# A nanobody interface with a DUF4440 protein, mutation by mutation

The starting design was a nanobody (VHH) modelled against a DUF4440 domain-containing protein from Actinomycetes, with its first binding loop, CDR1, lying across a strand and a helix of the target.

Target sequence: MSEAENEIVEQHRLIEALLRGEATEESLAAFAGVLTPRFEIWMPDGEVGRRADVVDGIARSAGSDPGLRITIDAVRVVAADIATVVATYDEHHARPDGATSRRSTAVFVRDPDARHGLLWEHLHETWRPDPA

Starting nanobody: EVQLVESGGGLVQPGGSLRLSCAASGFFLYFFNMGWFRQAPGQEREFVALIYSETGKTDYSDSARGRFTISRDNAKNTVYLQMNSLKPEDTGVYFCAAVFSGSTDYLKGVAYWGQGTQVTVSS

Predicted starting complex, target first:
């Protein structure tokens, strides 16, 4: 697995655990610690979340979604150099009452002290139709 | 600063229609389901309608179902409540609310309330 795939999978494992109420206080710190100060996520509906919004939102939503499962596939590094990695991937959310899927582009900056050498600079998500 | 600003309330005759708007700002709406509650004088706030952030699915109280429609314009961060076939018992203050995702009791899961807008349905 690439460094990008490892980071994408780990971050979503942390998100899943937090939202399911199965995470520790250290899990939130691990989630937040790989986001740059400038981090933004562009949601499929057009909303923009900045680092503070995302960290606060996850923290306040901890345990709110006990039936959630997240799976990641189709991870592909589409560009990389000494400072930057750009990857795309699919993200599937499953719950007892339904499922959604997203297709995403993530921009990472390299940082040798980060858990997989990468920090999240930007994330742009689009809806995939029915995960079927 | 979190703001939920309602508008569109007013006086209407029975059978009439009103459209409420709620402009939201100061928080990341994704982690919340947006909804409407109402309160008649001397009564507790009661659930009216909810729209789910991730799926766009809607839920309604029994009294609202079939007459009211909740919708969202994500580009404007605005939630609407179209109220048709209004009855005197619909009279009250209508509140926009942000409800934590996954809440099993919508009222208990409200994180942010708007200031409210008065709806009066009088014969």
């Amino acid at each position: 697995m690439s460094e990008a795939e490892n980071e994408i999978v780990e971050q979503h494992r942390l998100i899943e655990a937090l939202l399911r109420g199965e995470a520790t206080e250290e899990s939130l710190a691990a989630f937040a610690g790989v986001l740059t100060p400038r981090f933004e996520i562009w949601m499929p509906d057009g909303e923009v979340g900045r680092r503070a919004d995302v960290v606060d939102g996850i923290a306040r939503s901890a345990g709110s979604d006990p039936g959630l499962r997240i799976t990641i596939d189709a991870v592909r590094v589409v560009a990389a150099d000494i400072a930057t990695v750009v990857a795309t991937y699919d993200e599937h959310h499953a719950r007892p009452d339904g499922a959604t899927s997203r297709r995403s582009t993530a921009v990472f900056v390299r940082d040798p002290d980060a858990r997989h050498g990468l920090l999240w600079e930007h994330l742009h998500e689009t809806w995939r139709p029915d995960p079927a | 600063e979190v703001q939920l600003v309602e508008s569109g309330g007013g006086l209407v005759q029975p059978g009439g229609s009103l459209r409420l708007s709620c402009a939201a700002s100061g928080f990341f709406l994704y982690f919340f389901n947006m909804g409407w509650f109402r309160q008649a004088p001397g009564q507790e706030r009661e659930f009216v309608a909810l729209i789910y952030s991730e799926t766009g699915k809607t839920d309604y109280s029994d009294s609202a179902r079939g007459r009211f429609t909740i919708s969202r314009d994500n580009a404007k961060n605005t939630v609407y409540l179209q109220m048709n076939s209004l009855k005197p018992e619909d009279t009250g203050v209508y509140f926009c609310a942000a409800v934590f995702s996954g809440s099993t009791d919508y009222l208990k899961g409200v994180a942010y309330w708007g200031q409210g807008t008065q709806v009066t349905v009088s014969s």

All structures and binding effects here are computed estimates, and only experiments could confirm them. Residues are numbered sequentially along each chain, rather than by an antibody scheme.

In CDR1, F28 rested against target I41, M43, E47, V48 and G49 and reached the helix at D53 and V54. Binder L29 and Y30 made backbone hydrogen bonds to target E47, with Y30 also touching target M43 and R102. Binder F31 lay on the helix at G57 and I58.

From CDR2, E54 formed salt bridges with target R95 and R102. From CDR3, F100 and Y112 met target R60, while framework residue N74 touched target D45.

## CDR1 between strand and helix

Trial 1 made F28D. Once this mutation was in place, the predicted interaction with the target was severely undermined. Phenylalanine had covered a largely nonpolar patch that included target I41, M43 and V54, and the aspartate variant could not be placed with confidence. A short, charged side chain is probably a poor match for that surface, especially beside the target's acidic E47 and D53. The starting design remained the running best.

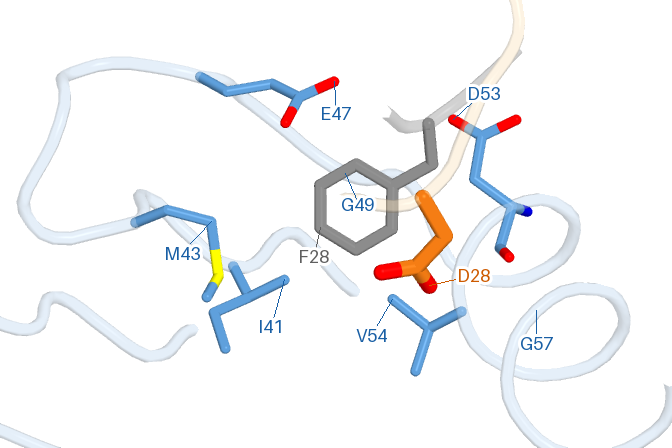
F28D laid onto the earlier pose near target I41, M43, E47, D53 and V54, with the old side chain gray, the new one orange and target residues blue. Throughout, dashed lines are the polar contacts of just the one model drawn; only those that persist from model to model count as bonds in the text.

In trial 2, the F28L change was predicted to help binding. Leucine kept the contacts with target E47, G49, D53 and V54 and gave up those with I41, M43 and V48. Elsewhere, binder G102 gained a backbone-to-backbone hydrogen bond with target S64. The smaller hydrophobic side chain may have let the nanobody settle more comfortably, even though it touched less of the target. F28L was carried forward.

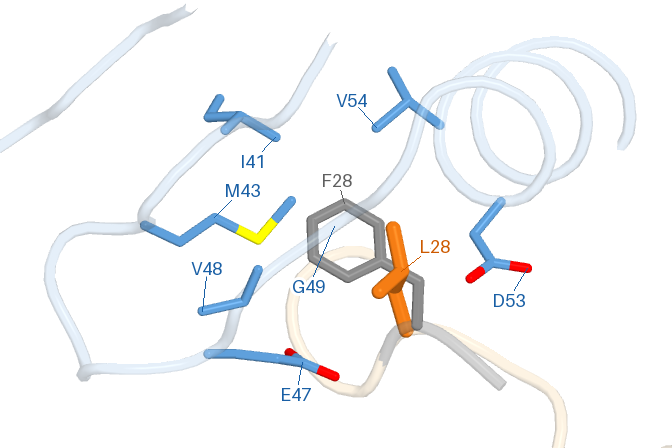
F28L beside target I41, M43, E47, G49, D53 and V54.

Trial 3 combined L28W, S53R and G102Q, which probably left the binder holding the target far less tightly, by the computed estimate. Before the change, L28 had fitted between strand and helix, binder S53 had no lasting contact, and G102 had bonded to the backbone of target S64. No reliable pose emerged afterwards. All three mutations added bulk, so crowding is plausible, but none could be blamed individually, and none was kept.

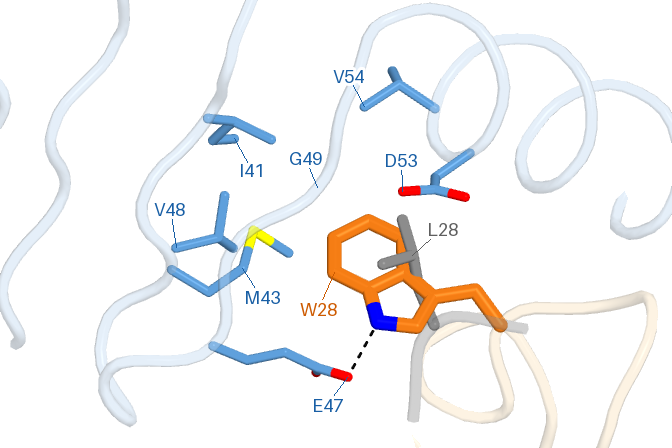
L28W among target I41, M43, E47, D53 and V54.

## The arginine patch and the helix face

When Y30N, E54S and Y112A were applied in trial 4, contact with the target was expected to weaken sharply. Binder Y30 had leaned on target M43 and hydrogen-bonded to R102, while binder Y112 had hydrogen-bonded to target R60. Besides its salt bridges, E54 had made hydrogen bonds to target H93 and T100 and lain against W127. With shorter side chains in all three loops, the variant had no dependable placement, and the separate costs could not be told apart. The F28L design stayed the running best.

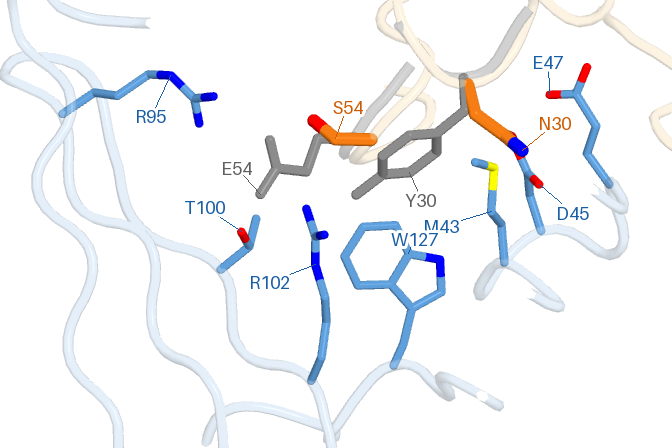
E54S and Y30N laid onto the earlier pose, with target M43, E47, R95, R102 and W127.

Trial 5 made only F31Y. Once that was done, the modelled interaction was badly undermined. Phenylalanine had sat on target G57 and I58, where the glycine's lack of a side chain lets a ring come close to the helix. The tyrosine variant gave no trustworthy pose. Tyrosine adds just a hydroxyl group, so this spot may lack either the room or a hydrogen-bond partner for it. F31 was retained.

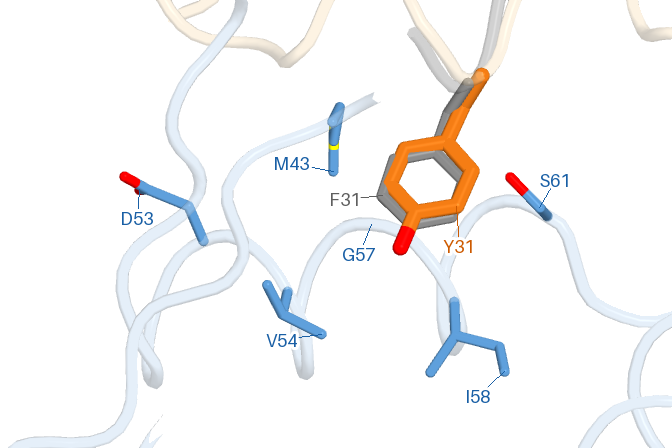
F31Y near target M43, V54, G57, I58 and S61.

In trial 6, the E54G change was predicted to hurt binding greatly. Glycine removed the carboxylate that had paired with target R95 and R102, along with the carbon chain available to pack against T100 and W127, and no convincing complex was found. This single mutation suggests that an acid facing the basic patch is an important anchor, although glycine may also have loosened CDR2. E54 stayed.

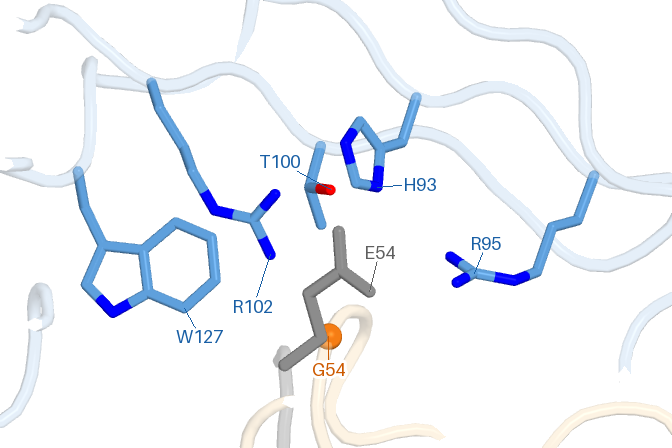
E54G facing target H93, R95, T100, R102 and W127.

Trial 7 introduced L29I, F31V and F100A, which probably left the modelled binder much less tightly bound. In the running best, L29 had made a backbone hydrogen bond to target E47, F31 had covered target G57 and I58, and F100 had rested on target S61 and S64. The variant's position was too uncertain to assign contacts. Losing two aromatic rings along the helix is a reasonable explanation, though the two β-branched residues could also have reshaped CDR1. The set was dropped.

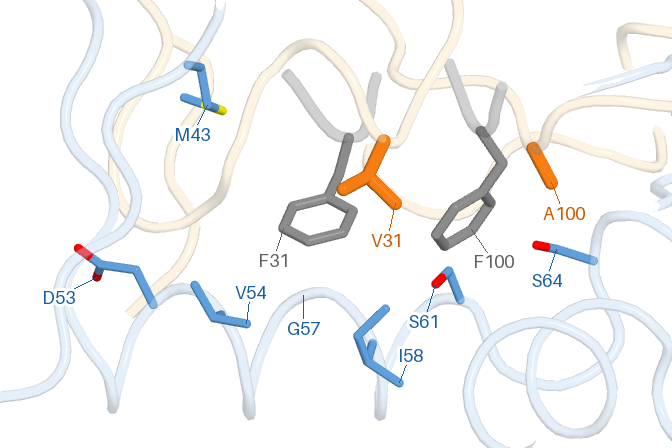
F31V and F100A along target G57, I58, S61 and S64.

When trial 8 applied Y30N, E54V and S103T, the hold on the target was predicted to weaken greatly. Binder Y30 and E54 had both engaged target R102, whereas S103 had only grazed target S64. Again the variant could not be positioned reliably. Valine cannot form a salt bridge, so the result agreed with E54G, although the accompanying mutations may have contributed. The running best did not change.

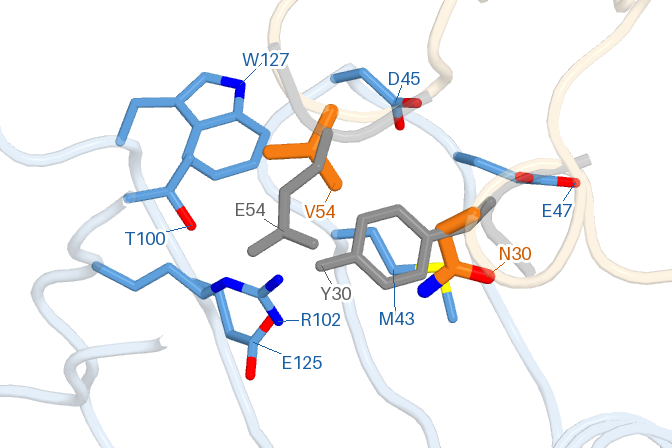
E54V and Y30N laid onto the earlier pose, near target M43, E47, T100, R102 and W127.

## The acidic edge and the end of the helix

Trial 9 brought together L28F, Y30G and F100K. Once these were made, the predicted interaction was preserved at about the level of the running best. F28 regained target I41 and M43, while G30 lost the tyrosine's side-chain contacts but kept the backbone hydrogen bond to target E47. K100 lay along target R60, S61 and S64 and hydrogen-bonded to the backbone of R60.

Elsewhere, binder L29 added packing against target E47, binder F31 picked up target L19 and S61, and the bond from G102 to target S64 disappeared. Gains and losses may have cancelled. The variant was not adopted, but it showed that the ring at position 30 was dispensable in at least this combination.

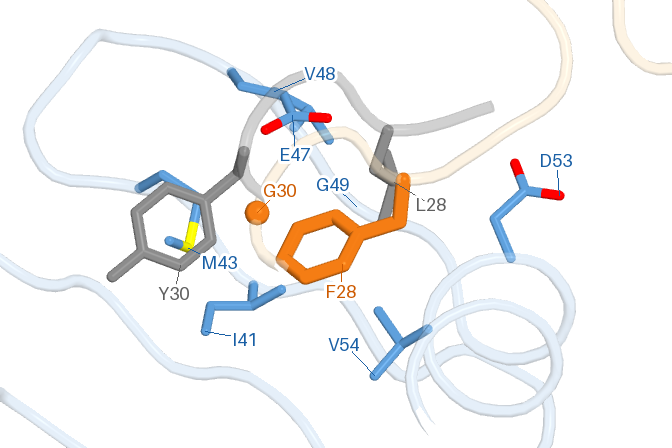
L28F and Y30G beside target I41, M43, E47, D53 and V54.

In trial 10, the combined L29R, F100H and K108A change was computed to help binding. R29 kept the backbone hydrogen bond to target E47, packed against that residue and added a salt bridge to target D45. H100 touched target S61 and S64 as phenylalanine had, and binder position 108 had no persistent contact before or after.

The improvement came despite the loss of contacts from binder E54, N74 and G102 to target H93, D45 and S64, respectively. A positive charge beside two target acids is an attractive explanation, but this trial did not isolate it. All three mutations joined F28L in the running best.

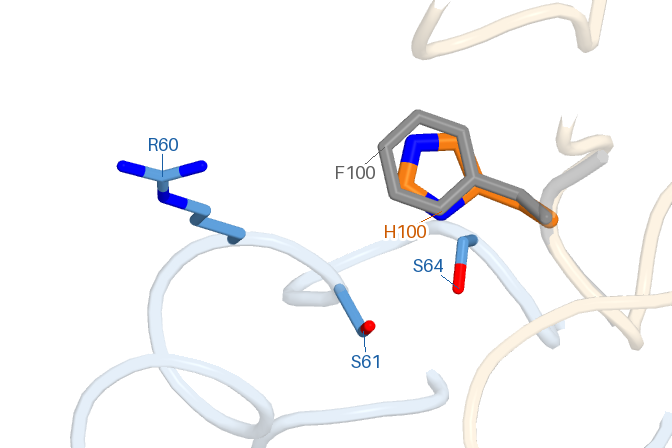
F100H next to target R60, S61 and S64.

Trial 11 made Y30W, Y52G and G102F, and the prediction was that they probably left the binder far less tightly attached. W30 kept the tyrosine's contacts with target M43 and E47 and also reached P44, D45, R102 and W127. G52 lost a faint contact with target D97, and F102 pressed on target D65, which glycine had only brushed. Binder R29 also gained a salt bridge to target E47.

These richer contacts do not explain the loss. Removing a glycine from one loop and adding one to another may have altered their shapes, and a larger contact area need not mean a better fit. None of the mutations was kept.

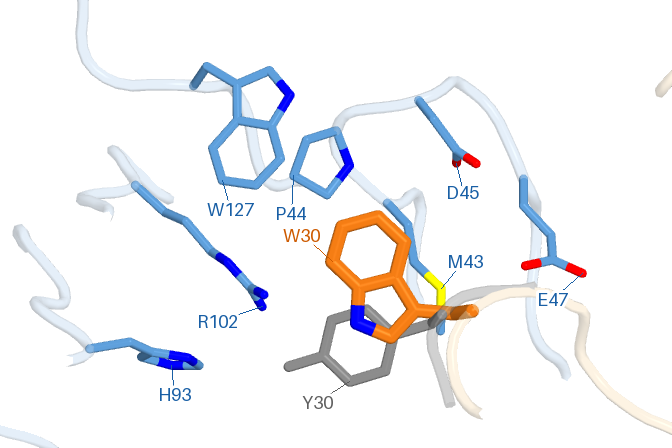
Y30W among target M43, P44, D45, R102 and W127.

When L28F was applied alone in trial 12, binding was expected to weaken. Phenylalanine retained leucine's partners and added target I41 and M43, while binder F31 gained contact with target S61. Even so, the ranking matched trial 2, with leucine ahead of phenylalanine in a second background. Shape seems to have mattered more than reach here, and L28 was retained.

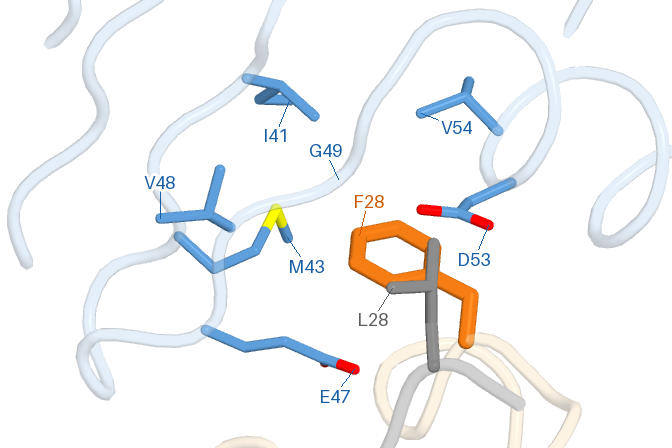
L28F against target I41, M43, E47, G49, D53 and V54.

In trial 13, the R29N change hurt predicted binding. Asparagine preserved both the backbone hydrogen bond and the packing with target E47, but lost the salt bridge to target D45. This cleaner comparison supports the inference that arginine's length and positive charge suit the acidic edge, and that it contributed in trial 10. R29 stayed in the running best.

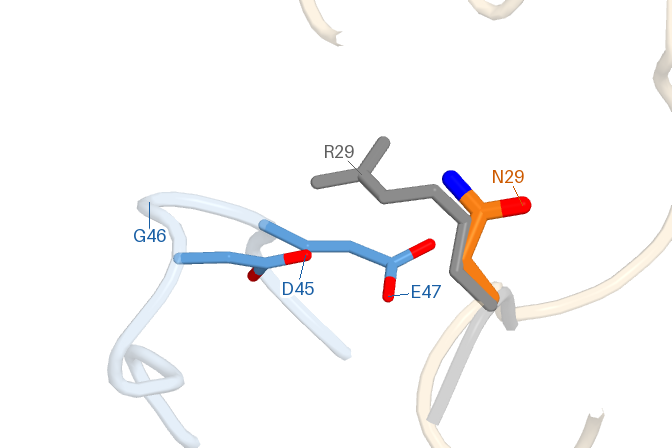
R29N beside target D45, G46 and E47.

## The rim of the interface

Trial 14 made F32Y. Once it was introduced, the modelled interaction with the target was strengthened. Phenylalanine had made no consistent contact, and tyrosine only skimmed target R60 and S61. A hydroxyl may suit this polar rim, but such light contact does not establish the cause. The same substitution had been very costly at neighbouring position 31, which illustrates how much a mutation depends on its surroundings. F32Y was carried forward.

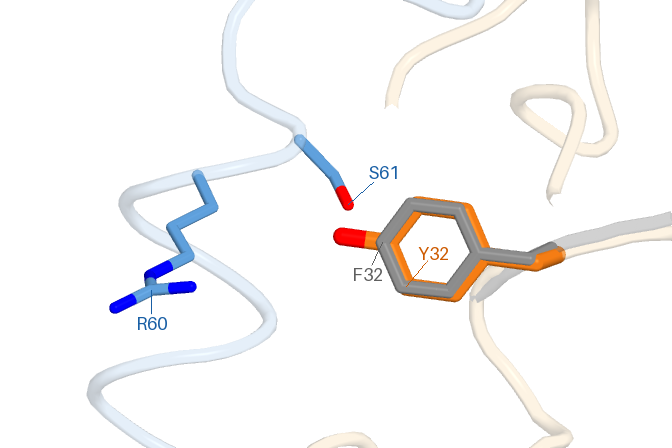
F32Y near target R60 and S61.

When G102V was applied in trial 15, binding was predicted to weaken substantially. Glycine had lightly touched target S64, D65 and R95, whereas valine packed against R95. That contact alone does not account for the drop. Glycine can adopt backbone angles that are unfavorable for valine, and CDR3 may need that freedom or simply the space. Either reading fits the poor results of the combinations containing G102Q and G102F. The glycine was kept.

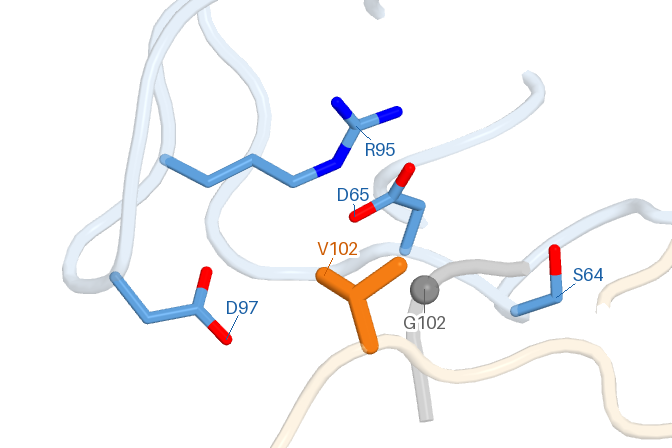
G102V among target S64, D65, R95 and D97.

## The interface as a whole

The best design overall came from trial 14 and carried F28L, L29R, F32Y, F100H and K108A. Its predicted binding ranked far above that of the start, with moderate confidence in the modelled interface.

Final nanobody: EVQLVESGGGLVQPGGSLRLSCAASGFLRYFYNMGWFRQAPGQEREFVALIYSETGKTDYSDSARGRFTISRDNAKNTVYLQMNSLKPEDTGVYFCAAVHSGSTDYLAGVAYWGQGTQVTVSS

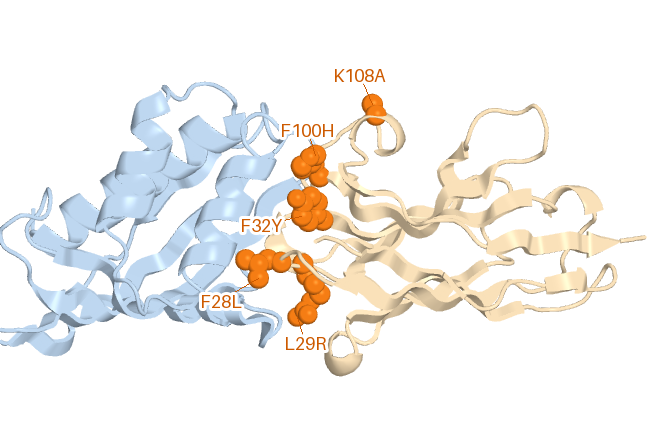
The whole final complex, with the target pale blue, the binder pale orange and the side chains that differ from the start shown as orange spheres.

Against this target, the predictions favor an interface carried by CDR1 and anchored by CDR2. In CDR1 they favor a medium-sized hydrophobic leucine at 28, an arginine at 29 to reach target D45, and a phenylalanine at 31 against target G57 and I58. Binder positions 29 and 30 supply backbone hydrogen bonds to target E47. In CDR2 they favor glutamate at 54, which in the final design paired with target R102 and rested on W127.

Around that core, the preferred binder has tyrosine at 32 and glycine at 102. It also places H100 against target S61 and S64 and Y112 against target R60, although neither position was varied alone. The predictions argue against an acid or a large ring at binder position 28, a hydroxyl on the ring at 31, removal of the charge at 29 or 54, and added bulk at 102.